The target is a CZB domain-containing protein from the Paracoccaceae, possibly just one domain of it. The site is a helical surface formed mainly by a stretch near each end of the chain.

Target sequence: MNETLHTALRQAIGAHFSWQLHLKSGIDTGKAPMPLDQASACDCCDFGKWLAAPEQKAALGESVQFRVIDRLHREFHLCAGRVVEQIALGDLEAAHRLLETEFKPQSEHLVAGLSKWLREAGRGEAA

Starting design, an 83-residue minibinder: NGFFSSFFSGFSKREQKIFELAVDLFLELVEVDDENLEELFEELYQKFLDLYSQGDDSDKFKDLIEIVKQQMEKVFKERLKKR

Nothing here has been made or tested: structures and outcomes alike are computed. Every substitution is in the binder, and each mutant is compared with the working design, the best so far.

## Mutant 1

Q: With F to S at position 4, F to W at 7 and R to W at 79, is binding tighter or looser?

A: Looser, by prediction. Binder S4 gives up the ring's contacts with target G14 and A15. Binder W7 moves there, leaving target W19 and H22, while W79 still meets target R119. The lost loop contacts may outweigh the new ones.

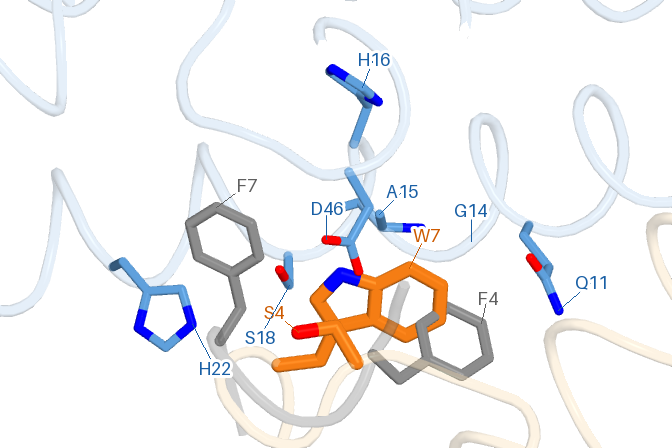
Substitutions at 4 and 7 near target G14, A15 and H22, with old side chains gray, new ones orange and the target blue. Dashes in these pictures mark polar contacts in a single prediction; some don't hold up in repeat predictions, and the text doesn't count them.

## Mutant 2

Q: How do E to H at position 31, D to P at 34 and Q to L at 71 affect the favourability of binding?

A: It goes down in the model. Binder H31 bonds to the backbone of target S115, but drops glutamate's hydrogen bond to target H6 and salt bridge to R10. Binder L71 cannot hydrogen-bond to the target E108 backbone as glutamine does, P34 makes no lasting contact, and the binder repositions.

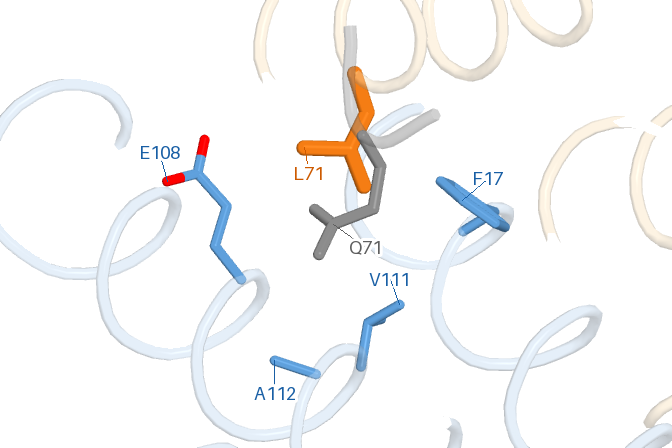
Q to L at 71 beside target F17, E108 and V111.

## Mutant 3

Q: How do F to I at position 7, V to I at 23 and I to Y at 67 change binding?

A: They leave predicted binding about as is, so are not kept. Binder I23 and Y67 both reach target F17, and Y67 hydrogen-bonds to target S107. Losses may cancel this: binder I7 leaves target W19, and binder Q71 leaves target E108.

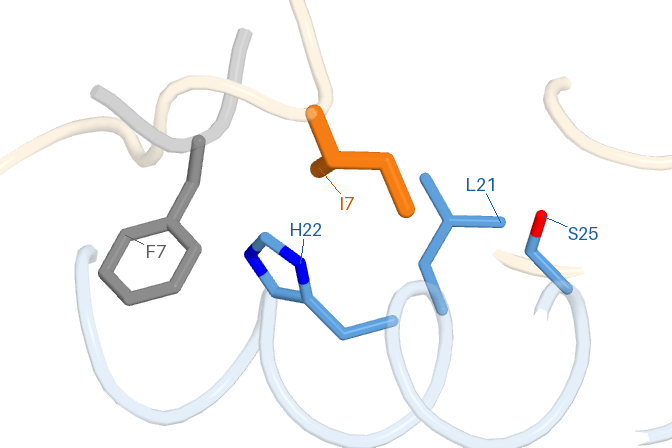
F to I at 7 near target H22, with the old binder overlaid on the new pose.

## Mutant 4

Q: Do E to L at position 31, V to M at 68 and R to Q at 79 cost us anything?

A: Yes, predicted binding is lost. Binder L31 keeps touching target L118 but cannot make the polar links to target H6 and R10, a plausible cause. Binder M68 stays against target F17, and Q79 removes a like charge near target R119 but only grazes that residue.

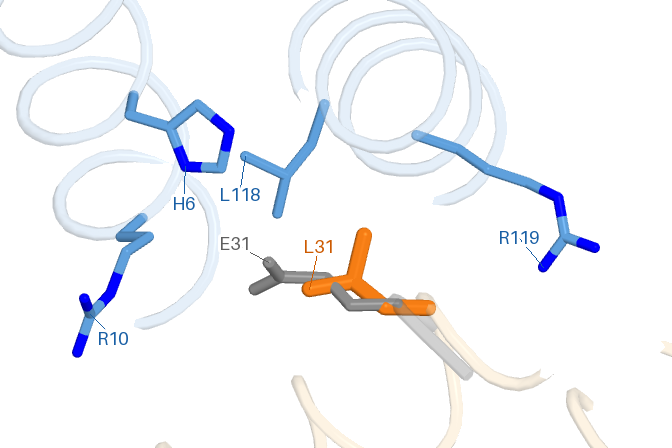
E to L at 31 among target H6, R10 and L118.

## Mutant 5

Q: If the working design acquires F to L at position 7, V to E at 23 and E to R at 31, which way does binding move?

A: Sharply downward, most likely. No reliable bound structure emerges, so explanations are guesses. Binder E23 could bury a charge against target G14, and binder R31 could repel target R10.

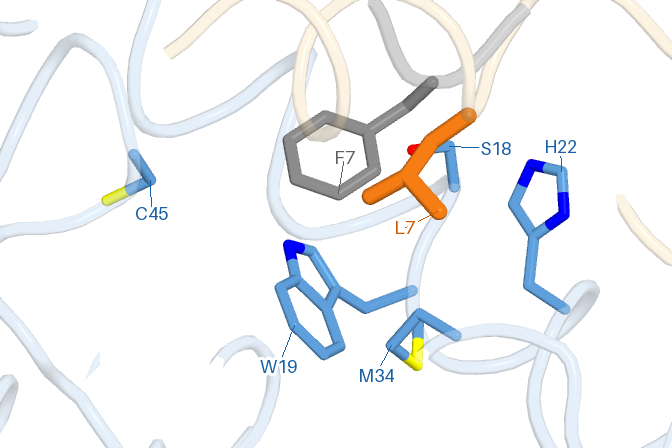
F to L at 7 near target W19 and H22.

## Mutant 6

Q: Would F to Q at position 8 and D to E at 63 compromise the binder's hold?

A: Unlikely; the predicted hold tightens, and this becomes the working design. Binder Q8 forms a backbone-to-backbone hydrogen bond with target P33, where phenylalanine only brushed target S18 and H22. The longer binder E63 keeps the salt bridge to target K24, though it nears target E100. Either substitution could be responsible.

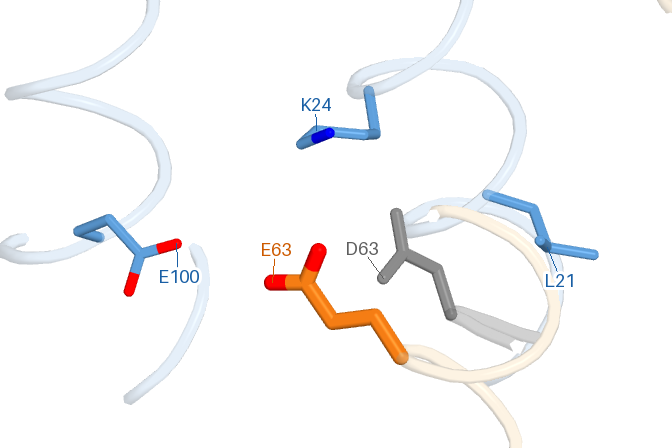
D to E at 63 with target L21, K24 and E100.

## Mutant 7

Q: Does V to T at position 23, with Q to N at 71, give a tighter or looser binder?

A: Looser, the model says. Binder T23 leaves target G14 for F17. The shorter binder N71 no longer reaches target E108, and binder K74 loses its salt bridge there too. The two effects cannot be separated here.

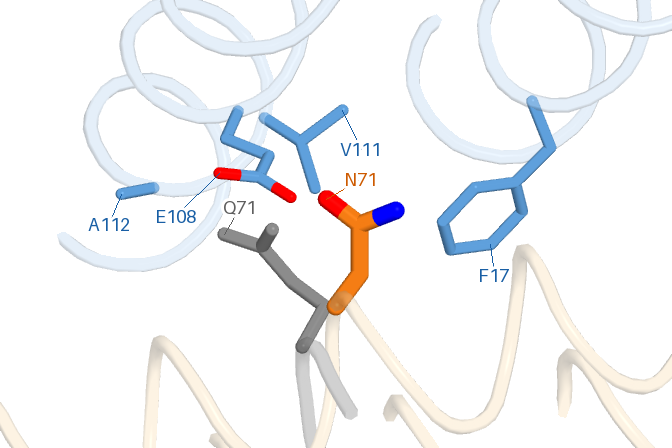
Q to N at 71 near target F17, E108 and V111.

## Mutant 8

Q: How do G to S at position 2, F to Y at 26 and L to V at 27 affect the favourability of binding?

A: It goes up by prediction, and all three carry forward. Binder Y26 keeps the ring against target I13, F17 and V111, while its added hydroxyl suits a new hydrogen bond to target S115. Binder V27 trades target R10 and I13 for L118; S2 stays unengaged. As the binder resettles, its D24 replaces its E31 in the salt bridge to target R10. No substitution earns sole credit.

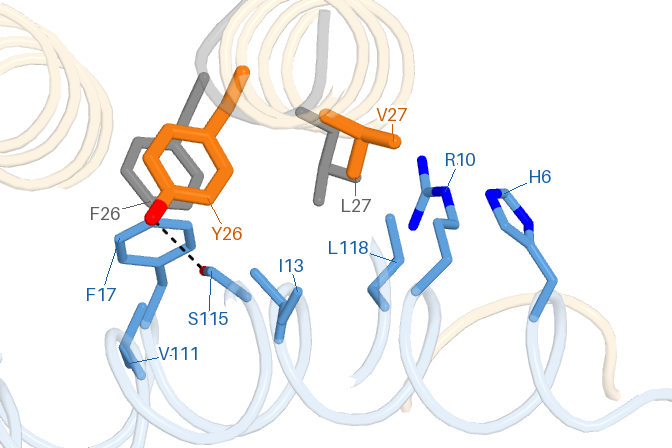
Substitutions at 26 and 27 among target I13, F17, S115 and L118.

## Mutant 9

Q: How do F to E at position 19, E to R at 63 and L to F at 64 change binding?

A: They erode predicted binding, and the binder shifts. Binder E19 hydrogen-bonds to target S18 but no longer covers target G14 and F17. Binder R63 swaps its salt bridge from target K24 to D28. Binder F64 reaches target F17, apparently without making up the difference.

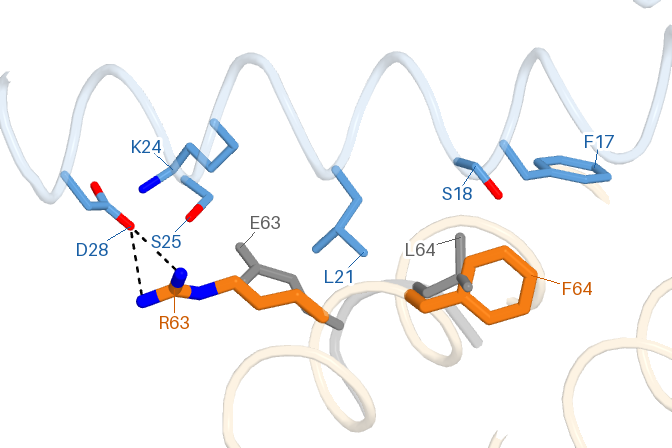
Substitutions at 63 and 64 near target F17, K24 and D28.

## Mutant 10

Q: Do F to E at position 7, E to D at 20 and Y to W at 26 cost us anything?

A: Yes, a great deal of predicted binding. Binder E7 loses a backbone hydrogen bond to target H22, and D20 loses a salt bridge to target R10. Binder W26 keeps all of tyrosine's partners, though binder Q71 leaves target V111. These changes hardly explain so large a drop.

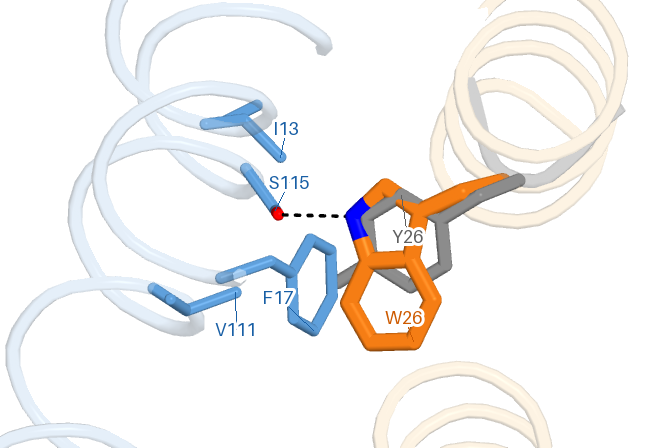
Y to W at 26 among target I13, F17, V111 and S115.

## Mutant 11

Q: Given F to Q at position 3 and V to T at 23, which way would binding move?

A: Downward, most likely. Binder Q3 gains contacts with target W19 and Q38, where phenylalanine only skimmed target Q11. But binder T23 again loses target G14, suggesting that this spot prefers a nonpolar side chain.

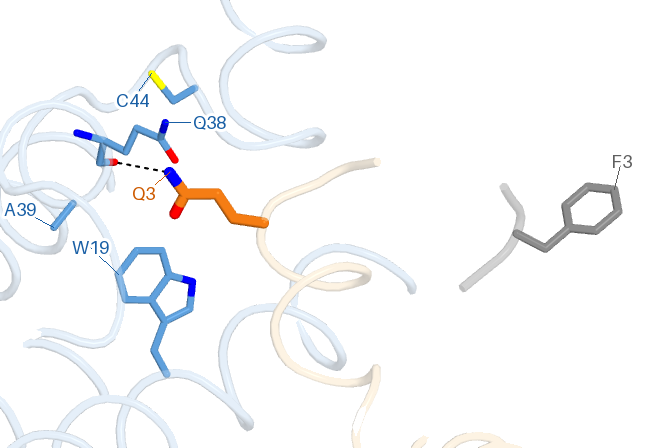
F to Q at 3 near target W19 and Q38, with the old binder overlaid.

## Mutant 12

Q: Would V to A at position 30 and K to I at 74 compromise the hold?

A: Yes, severely, in the prediction. The small binder A30 only grazes target S115, which valine rests against, and binder I74 has no charge to pair with target E108. The binder moves, and its Y26 also loses close packing with target S115.

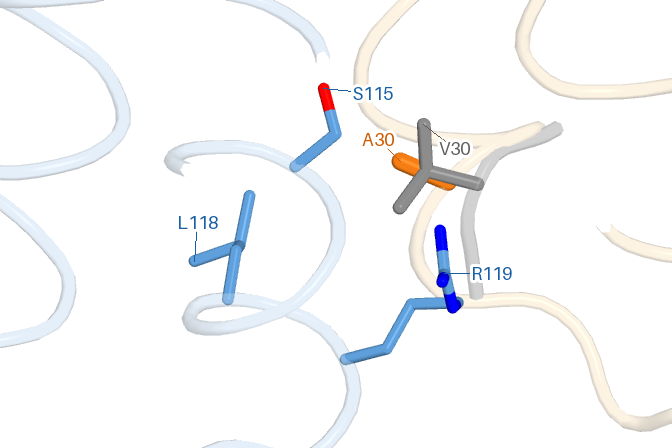
V to A at 30 near target S115, L118 and R119.

## Mutant 13

Q: With E to D at position 20, Y to R at 26 and E to R at 31, is binding tighter or looser?

A: Far looser by prediction, with no trustworthy complex to inspect. Arginine plausibly suits neither the hydrophobic patch around target I13, F17 and V111 nor the neighbourhood of target R10 and R119.

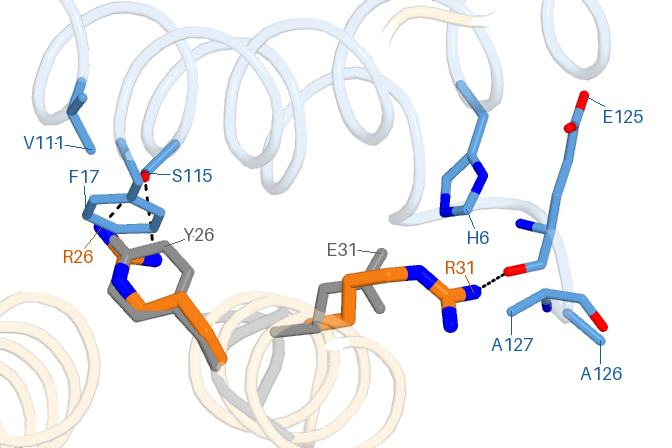
Arginines at 26 and 31, with target H6, F17, V111 and S115.

## Mutant 14

Q: How do I to R at position 18, E to D at 20 and L to K at 44 affect the favourability of binding?

A: It goes up in the model, giving a new working design. Positions 18 and 44 stay off the target, and binder D20 keeps its backbone hydrogen bond to target R10 but loses the salt bridge. Elsewhere, binder Q71 regains the target E108 backbone and binder R79 meets target R119. The gain may be indirect, but D20 alone seems unlikely to explain the earlier drops.

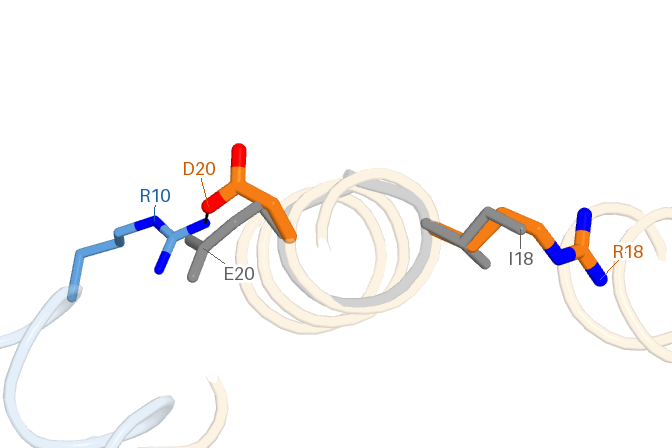
Substitutions at 18 and 20, with target R10.

## Mutant 15

Q: How do E to I at position 31, L to N at 64 and Q to G at 70 change binding?

A: They badly erode predicted binding. Binder I31 keeps target L118 but loses the hydrogen bond to H6. The polar binder N64 leaves target F17 and S18 for L21. Binder G70 makes no contact but may loosen its helix, whose Q71 loses the bond to target E108.

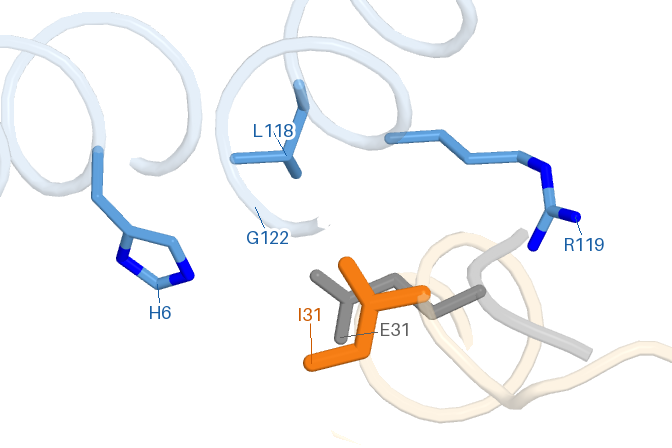
E to I at 31 near target H6 and L118.

## Mutant 16

Q: Do K to R at position 69 and Q to N at 71 cost us anything?

A: No real cost; predicted binding holds, and the working design stays. Position 69 remains off the target. Binder N71 keeps target F17 but loses E108 and V111, while binder Q8 gains a hydrogen bond to target S18. Glutamine's longer reach therefore looks dispensable here.

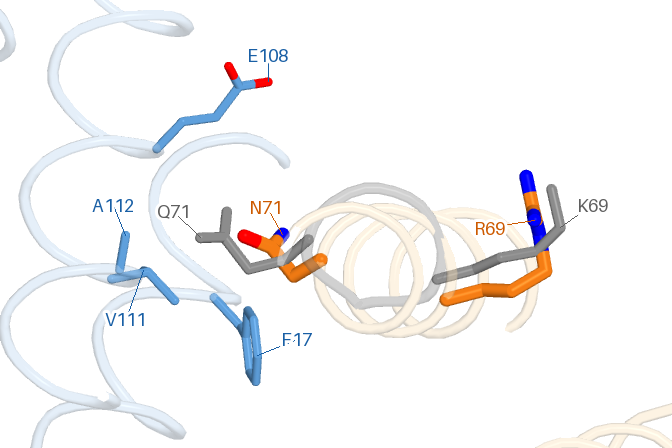
Substitutions at 69 and 71, with target F17, E108 and V111.

## Mutant 17

Q: With S to N at position 2, D to Y at 33 and D to E at 34, which way would binding move?

A: Steeply downward, most likely. Binder N2 changes little, Y33 loses a faint contact with target R123, and E34 gains a salt bridge to target R119. The damage may lie nearby, where binder E31 leaves target H6 and L118, and binder Y26 sits less snugly against target S115.

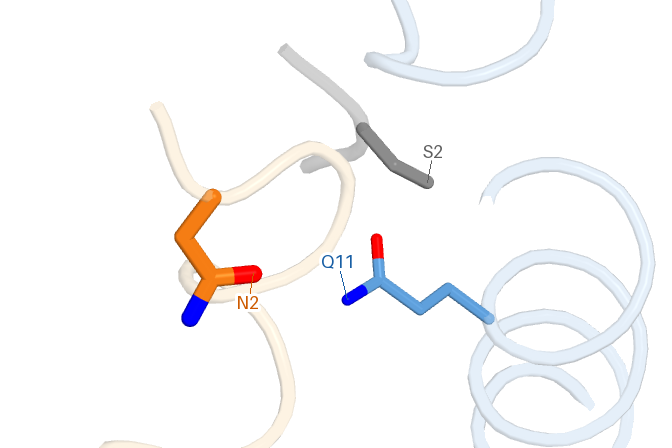
S to N at 2 with target Q11, the old binder overlaid.

## What the target wants

The best design is mutant 14, which includes the substitutions from mutants 6 and 8. It is predicted to bind far better than the start, with a confidently modelled interface.

Final design: NSFFSSFQSGFSKREQKRFDLAVDLYVELVEVDDENLEELFEEKYQKFLDLYSQGDDSDKFKELIEIVKQQMEKVFKERLKKR

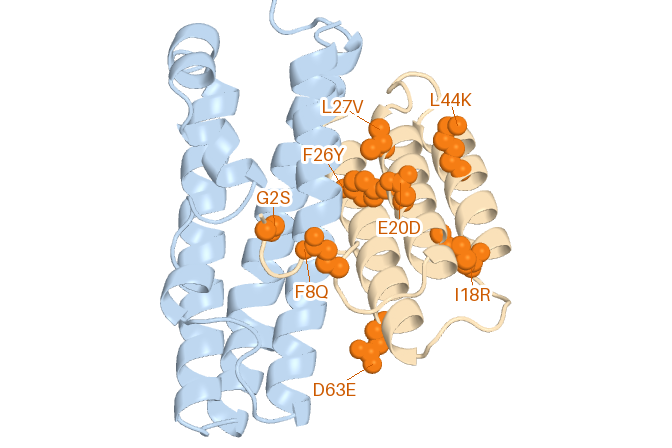
The final complex, target pale blue and binder pale orange, with side chains changed from the start as orange spheres.

The predictions favor a hydrophobic centre from the binder's first and third helices. Its F19, Y26, L64 and V68 surround target F17, while valines at 23, 27 and 30 meet target G14, L118 and S115 respectively. Tyrosine at 26 also hydrogen-bonds to target S115.

Around that centre, they favor matched polar partners: binder D24 with target R10, E31 with target H6, E63 with target K24, and K74 with target E108. Binder position 71 can tolerate glutamine or asparagine.

They argue against replacing binder E31, since every mutant that does so fares worse, and against polar or charged residues at 19, 23 and 64, arginine at 26 or 63, and shrinking V30. Because substitutions always come in groups, each of these preferences is an inference.